# Designing a minibinder against a tetracycline repressor-like domain

Target sequence: MRSATPGAARKTKDDLAVHALAHAVRPLDLPDTSDALGDLCELAISFVLQLSESPLGRVVLGVHAESGRRAQLAEPLRDRYLKPRDAAITEAIERARQQGALHPDLAAETIRDLLFGSLVYHWLSTGEPLDRATAEALIAAARRAISP

Starting binder, 90 residues: DEDEEFSDKQYEIFVREAEPVLEAIANRPISEEEVAAAFRFARRRFDEELDKLAEEDDEDEESIEKRKKMGRDAFDLLRRLILSVFGDLQ

The target is a tetracycline repressor-like C-terminal domain-containing protein from Saccharopolyspora elongata. The site includes a loop at target Arg10 to Thr12, a helical stretch from Lys13 to Ala24, and a second patch from Pro55 to Leu73. The binder meets it with an N-terminal loop and helices 1 and 3.

Structures and outcomes here are computed rather than measured, each effect coming from a comparison of predicted interfaces. Every step modifies the reference, meaning the best design so far, and is judged against it.

## Helices 1 and 3 along the target's Lys11 to Ala24 stretch

Step 1 makes D73S and L78A in helix 3. Binder Asp73 only grazes target Lys13, while Leu78 rests on target Ala17. With both in place, predicted binding is far weaker than for the reference. No reliable pose emerges, so new contacts cannot be read. Shortening the leucine may leave a cavity over Ala17, although the lost negative charge near Lys13 could also matter.

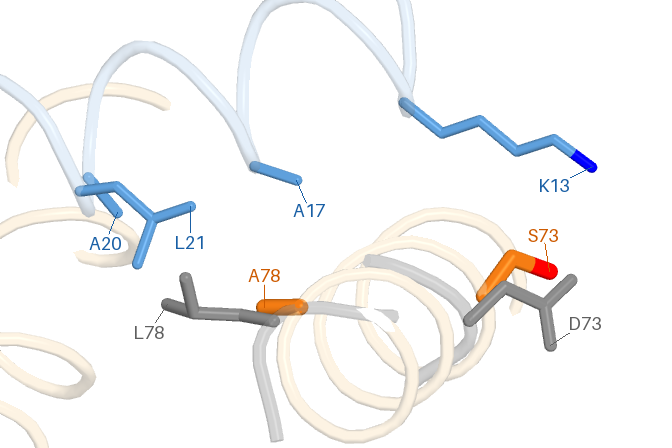
L78A and D73S near target Lys13, Ala17, Ala20 and Leu21, with old side chains gray, new ones orange and target residues blue. In every panel, a dashed line is a polar contact in that particular model; the description keeps to bonds found in a majority of the models.

Step 2 pairs L78Y with L89P, replacing the binder leucines that lie against target Ala17 and Arg58. The pair is worth a look, because it impairs predicted binding. The pose is uncertain. Tyrosine may be too bulky beside Ala17, and proline may disturb the end of helix 3.

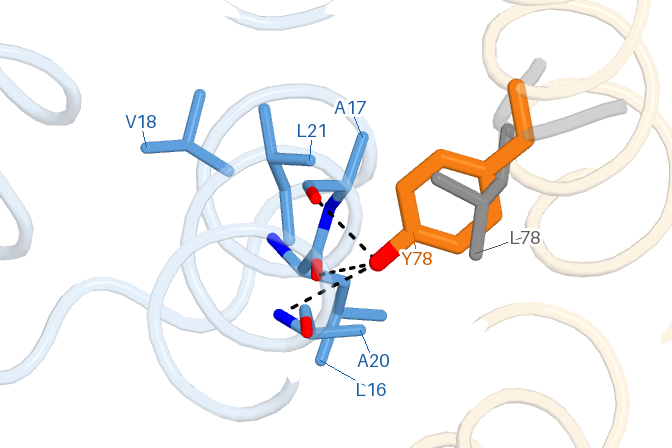
L78Y beside target Leu16, Ala17, Val18, Ala20 and Leu21.

Step 3 combines L22Y and L78F. Leu22, in helix 1, covers target Ala20, Ala24 and Leu56, and Leu78 covers Ala17. Here the two aromatic rings lower predicted binding, again without a dependable pose. Alanines on a helix offer a shallow surface, which plausibly suits a flexible leucine better than a rigid ring.

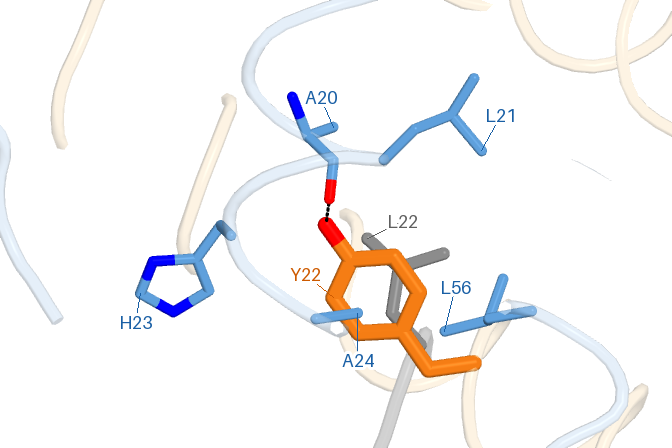
L22Y among target Ala20, Leu21, His23, Ala24 and Leu56.

Step 4 makes A74Q and V85I in helix 3. Binder Ala74 sits against target Lys13 and Leu16, and Val85 against Arg58 and Val59. The variant's modelled interaction loses strength against the reference, and its placement is unclear. Both substitutions add volume where the helix already touches the target, so crowding is a reasonable guess.

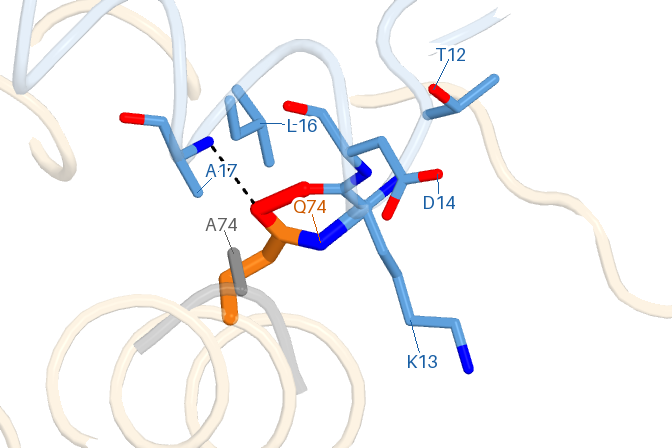
A74Q near target Thr12, Lys13, Asp14, Leu16 and Ala17.

Step 5 brings D8T and F14P to helix 1. Binder Asp8 forms a salt bridge with target Lys11, and Phe14 leans on Leu16. With these substitutions, binding is predicted to be much weaker. There is no trustworthy pose, but threonine cannot make the salt bridge, and proline, lacking an amide hydrogen, tends to break a helix.

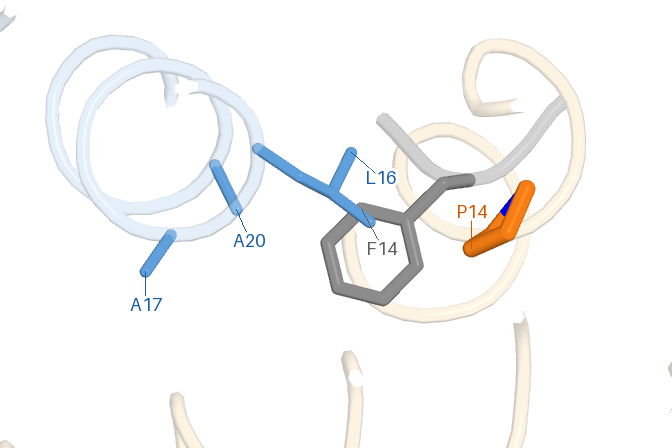
F14P beside target Leu16, Ala17 and Ala20.

Step 6 joins E19K and L22V. Binder Glu19 touches and hydrogen-bonds to target His23, and Leu22 spans Ala20, Ala24 and Leu56. This pair deserves attention because it severely impairs predicted binding. The complex is too uncertain to inspect. Valine may fall short of the surface leucine covers, and the charge reversal may contribute. None of the substitutions so far is kept.

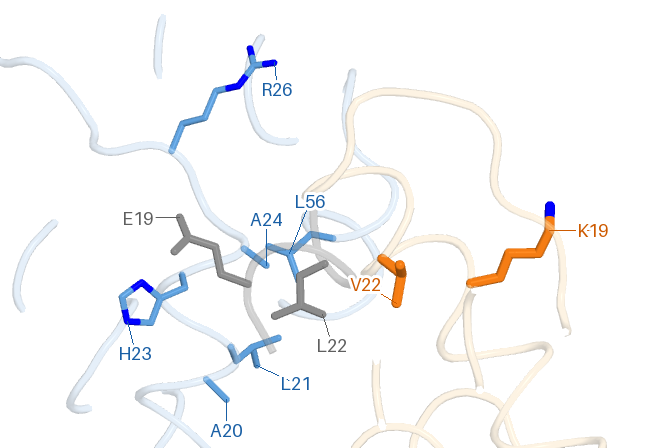
L22V and E19K near target Ala20, Leu21, His23, Ala24, Arg26 and Leu56.

Step 7 makes Y11A and F86L. Tyr11, in helix 1, contacts target Lys11, Leu16 and His19 and hydrogen-bonds to Asp15, His19 and Arg80. Phe86, in helix 3, rests on target Pro55. Here the pair raises predicted binding greatly and becomes the reference.

Binder Ala11 keeps only the target's Lys11 and Leu16, Leu86 still meets Pro55, and binder Asp73 settles against Lys13. Smaller side chains may let the helices seat better, though neither substitution can be credited alone. Hydrogen bonds in a model do not prove that a residue is helping.

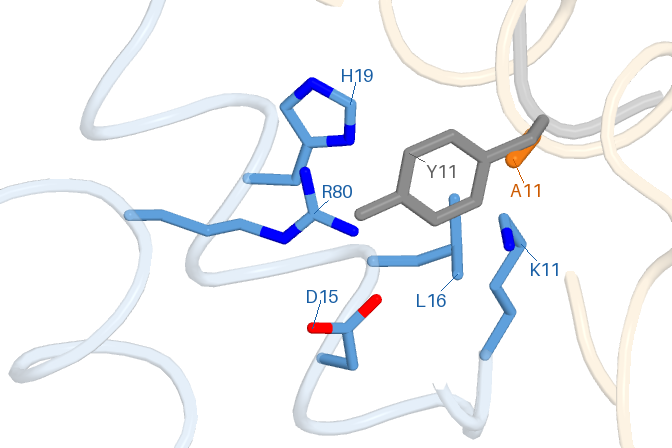
Y11A with target Lys11, Asp15, Leu16, His19 and Arg80.

## Polar positions around the rim

Step 8 combines E19S and S84K. Glu19 is the binder's hydrogen-bond partner for target His23, while Ser84, in helix 3, has no lasting target contact. The variant's predicted interaction gains strength over the reference, and both substitutions are carried forward. Ser19 merely brushes His23, but Lys84 forms a salt bridge with target Glu66. That bridge is a plausible source of the gain, despite the like charge of target Arg69 nearby.

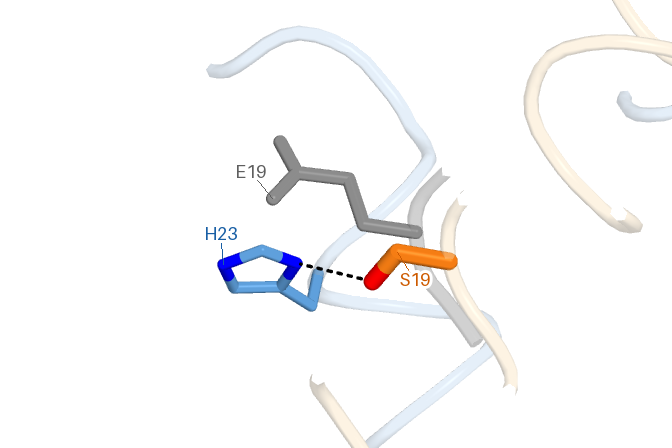
E19S beside target His23.

Step 9 makes E2D and E4N in the N-terminal loop. Binder Glu2 has no regular partner, and Glu4 skims target Lys11 and Thr12. With both in place, predicted binding is about the same, and the reference stands. Asp2 and Asn4 are just as detached, suggesting that these positions contribute little.

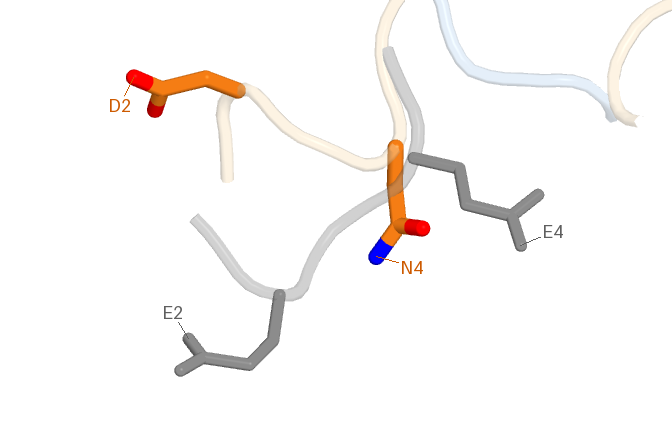
E4N and E2D, with no target residue close enough to draw.

## The hydrophobic face and the N-terminal loop

Step 10 pairs A26L with L86M. Ala26, in helix 1, touches target Leu56, and Leu86 now lies on target Val59. The pair is instructive because it badly impairs predicted binding. Leu26 still meets Leu56, but Met86 makes no stable contact. The larger Leu26 may hold the binder away, or methionine may fit less well than branched leucine.

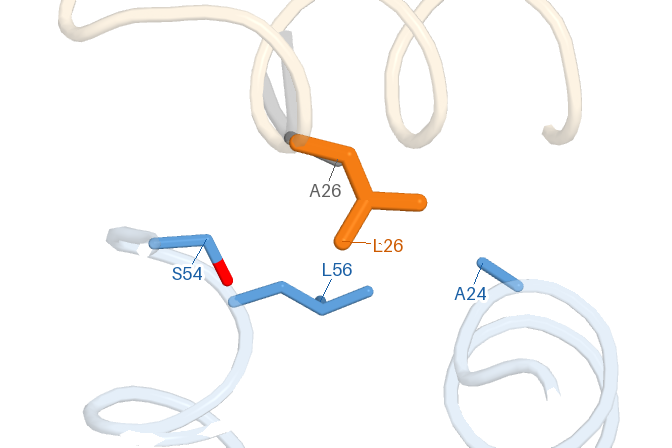
A26L near target Ala24, Ser54 and Leu56.

Step 11 makes A11W and L22V. Binder Ala11 contacts target Lys11 and Leu16, and Leu22 now covers Ala20, Leu21 and Ala24. Here the substitutions lower predicted binding sharply. Trp11 adds contacts with target Asp15 and His19, hydrogen-bonding to the latter, while Val22 loses Ala20. In the binder's loop, Glu5 loses its salt bridge to target Arg10, and Phe6 its backbone hydrogen bond to Lys11. Tryptophan may displace the loop, but L22V also appeared in step 6 and remains suspect.

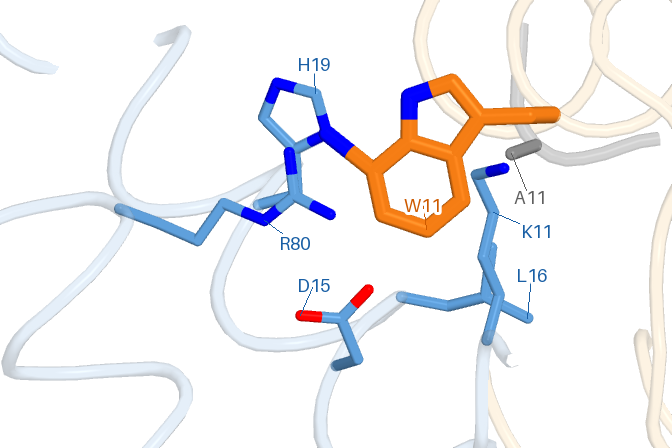
A11W with target Lys11, Asp15, Leu16, His19 and Arg80.

Step 12 combines F6Y and A74W. Phe6, in the loop, contacts target Lys11, Thr12, Lys13 and Leu16 and makes that backbone hydrogen bond. Binder Ala74 touches Lys13. The modelled interaction loses a great deal of strength against the reference. Tyr6 retains only Lys11 and Leu16, Trp74 lies on Lys13 and Leu16, and binder Ala11 leaves the target. Added bulk around Leu16 probably pries this end of the interface apart.

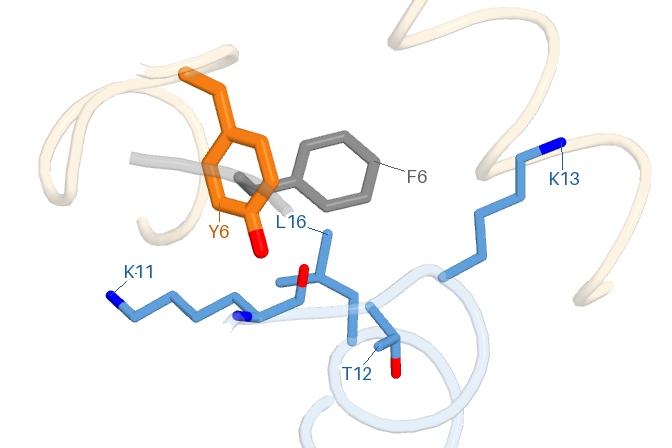
F6Y beside target Lys11, Thr12, Lys13 and Leu16.

Step 13 makes A74G and L81K in helix 3. Ala74 faces target Lys13, and Leu81 nestles among target Val63, Glu66 and Leu73. With these in place, predicted binding is far weaker, and no convincing pose is found. Glycine tends to destabilize helices, and lysine puts a charge into a largely hydrophobic site, so either could be responsible. The reference is still the design from step 8.

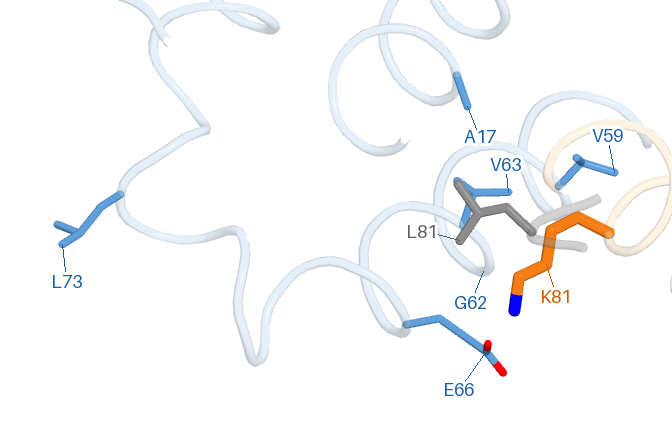
L81K among target Ala17, Val59, Gly62, Val63, Glu66 and Leu73.

Step 14 pairs F6L with V85A. Binder Phe6 spreads over target Lys11 to Lys13 and Leu16, and Val85 touches Arg58 and Val59. The pair is worth a look, because it improves predicted binding, and it becomes the reference.

Leu6 keeps only Leu16, and Ala85 only Val59. However, binder Met70 now reaches target Lys13 and Leu16, and Ala74 also meets Leu16. Trimming these side chains may let helix 3 settle closer. The loop contacts lost in steps 11 and 12 now look dispensable, and so are unlikely to explain those results alone.

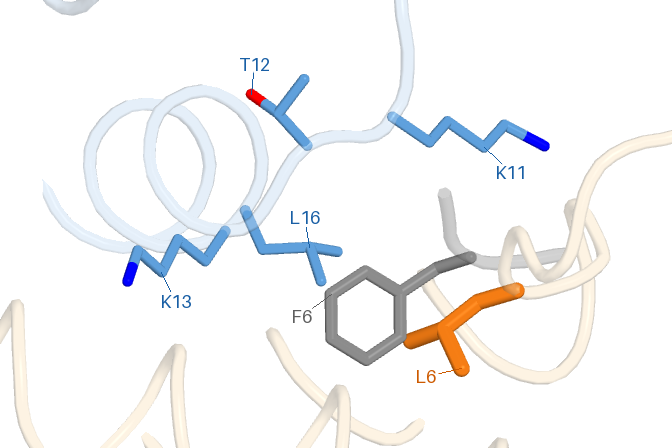
F6L beside target Lys11, Thr12, Lys13 and Leu16.

## Around the target's His23, Pro55 and Val59

Step 15 makes E23R and I82T. Binder Glu23, in helix 1, has no settled contact, and Ile82, in helix 3, rests on target Val59. Here the pair keeps predicted binding steady and is not retained. Binder Arg23 hydrogen-bonds to target His23, including its backbone, and touches Ala24, while Thr82 all but loses Val59. A polar gain may offset a hydrophobic loss, or both may be minor.

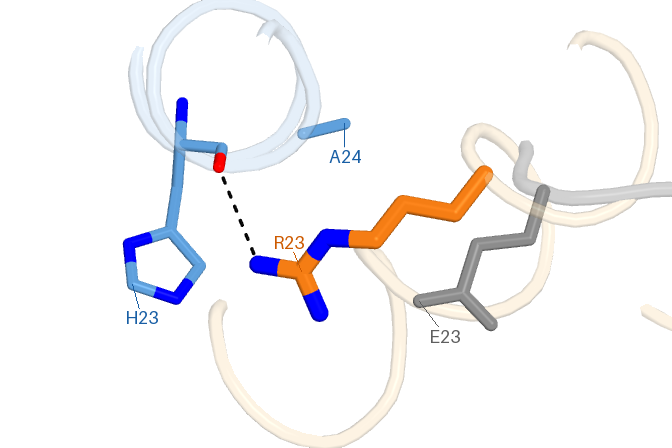
E23R beside target His23 and Ala24.

Step 16 combines E23R with I25V. Binder Glu23 is unengaged, and Ile25 just reaches target Pro55 and Leu56. The predicted interaction loses strength against the reference. This time binder Arg23 finds no stable partner, so its earlier hydrogen bonds look unreliable. Val25 lies against Pro55, but binder Met70 loses target Lys13 and Leu16, and Leu77 loses target Arg70. The binder may be rocking away at the opposite end.

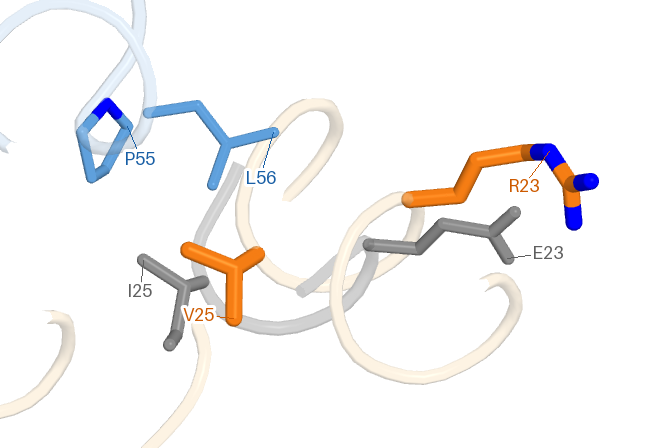
I25V and E23R, shown with target Pro55 and Leu56.

## The Lys13 and Glu66 surfaces and the binder's N-terminus

Step 17 makes A11I and L81R. Binder Ala11 now only brushes target Leu16, and Leu81 contacts Val63, Glu66 and Leu73. With both in place, predicted binding is far weaker than for the reference.

Ile11 reaches target Lys11, Leu16 and His19. Arg81 touches Val59 and Val63 and forms a salt bridge with Glu66, but gives up Leu73. Meanwhile, binder Asp8 loses its bridge to Lys11, and Leu77 leaves Ala17. The result fits earlier trouble with bulk at binder position 11 and charge at 81, without separating the two.

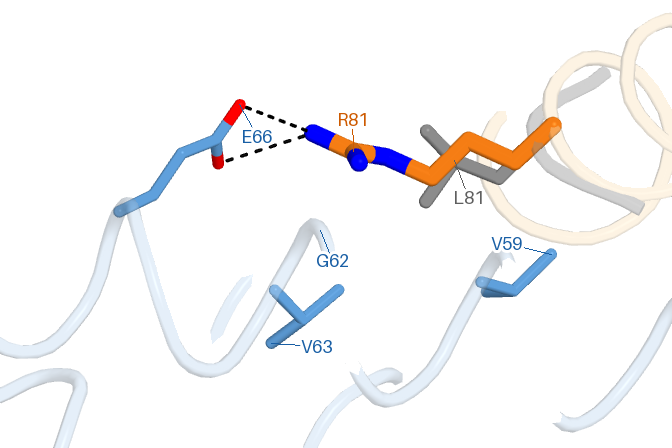
L81R near target Val59, Gly62, Val63 and Glu66, with the old binder laid onto the new pose.

Step 18 pairs D1N with L77F. Binder Asp1 is free of the target, while Leu77, in helix 3, contacts target Lys13, Asp14, Ala17 and Arg70. The pair is informative because it does not move predicted binding, and the reference stays. Asn1 grazes target Arg10, and Phe77 keeps the leucine's partners and adds Leu73. Binder Met70 loses Lys13 and Leu16, so the ring seems to be accommodated through a trade of contacts.

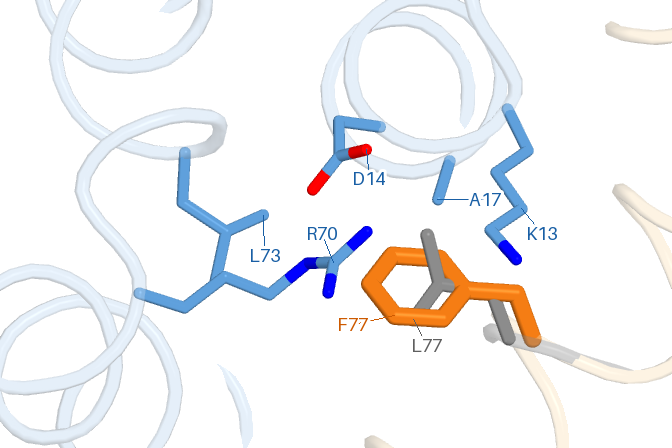
L77F among target Lys13, Asp14, Ala17, Arg70 and Leu73.

Step 19 makes D1S and S7T in the loop. Binder Asp1 has no steady partner, and Ser7 lightly touches target Lys11. Here the substitutions leave predicted binding level and are not kept. Ser1 stays free and Thr7 remains marginal, as expected for polar residues outside the main interface.

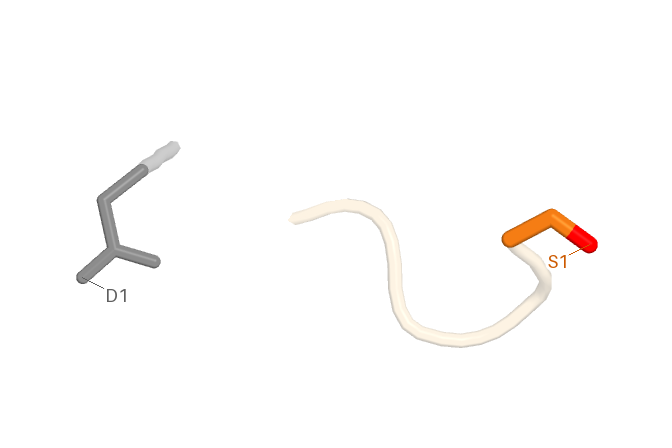
D1S, with the old binder laid onto the new pose and no target residue close enough to draw.

## What this target asks of a binder

The best design is the reference from step 14, carrying F6L, Y11A, E19S, S84K, V85A and F86L. Its interface is confidently modelled, and it is predicted to bind far better than the starting design.

Final sequence: DEDEELSDKQAEIFVREASPVLEAIANRPISEEEVAAAFRFARRRFDEELDKLAEEDDEDEESIEKRKKMGRDAFDLLRRLILKALGDLQ

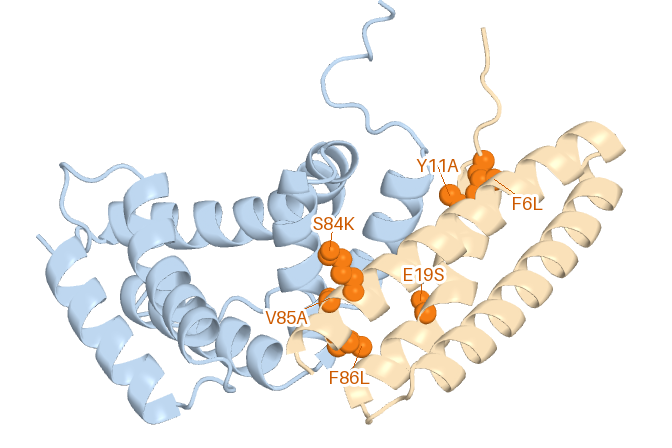
The final complex, with the target pale blue, the binder pale orange and the side chains that differ from the start as orange spheres.

The predictions favor a close-fitting hydrophobic face, although every substitution was made in a pair and single-position preferences are inferences. Binder Leu6, Phe14, Met70 and Ala74 surround target Leu16. Binder Val15 and Leu22 cover the target from His19 to Ala24, and Leu77 and Leu78 cover Ala17. On the second patch, binder Leu81 meets Val63 and Leu73, Ile82 and Leu86 meet Val59, and Leu89 lies on Arg58.

Leucine is favored at binder positions 22, 78, 81 and 86, while 77 appears to accept phenylalanine too. Alanine is favored at 11, 26, 74 and 85, where space seems limited. Charges are best placed at the rim, with binder Asp8 facing target Lys11 and Lys84 facing Glu66. The first few loop residues seem to matter little.

The predictions argue against enlarging those alanines, shrinking or making aromatic the leucines at 22 and 78, placing a positive charge at 81, and putting proline or glycine into the contacting helices. On this surface they favor a snug fit over larger side chains that simply touch more of the target.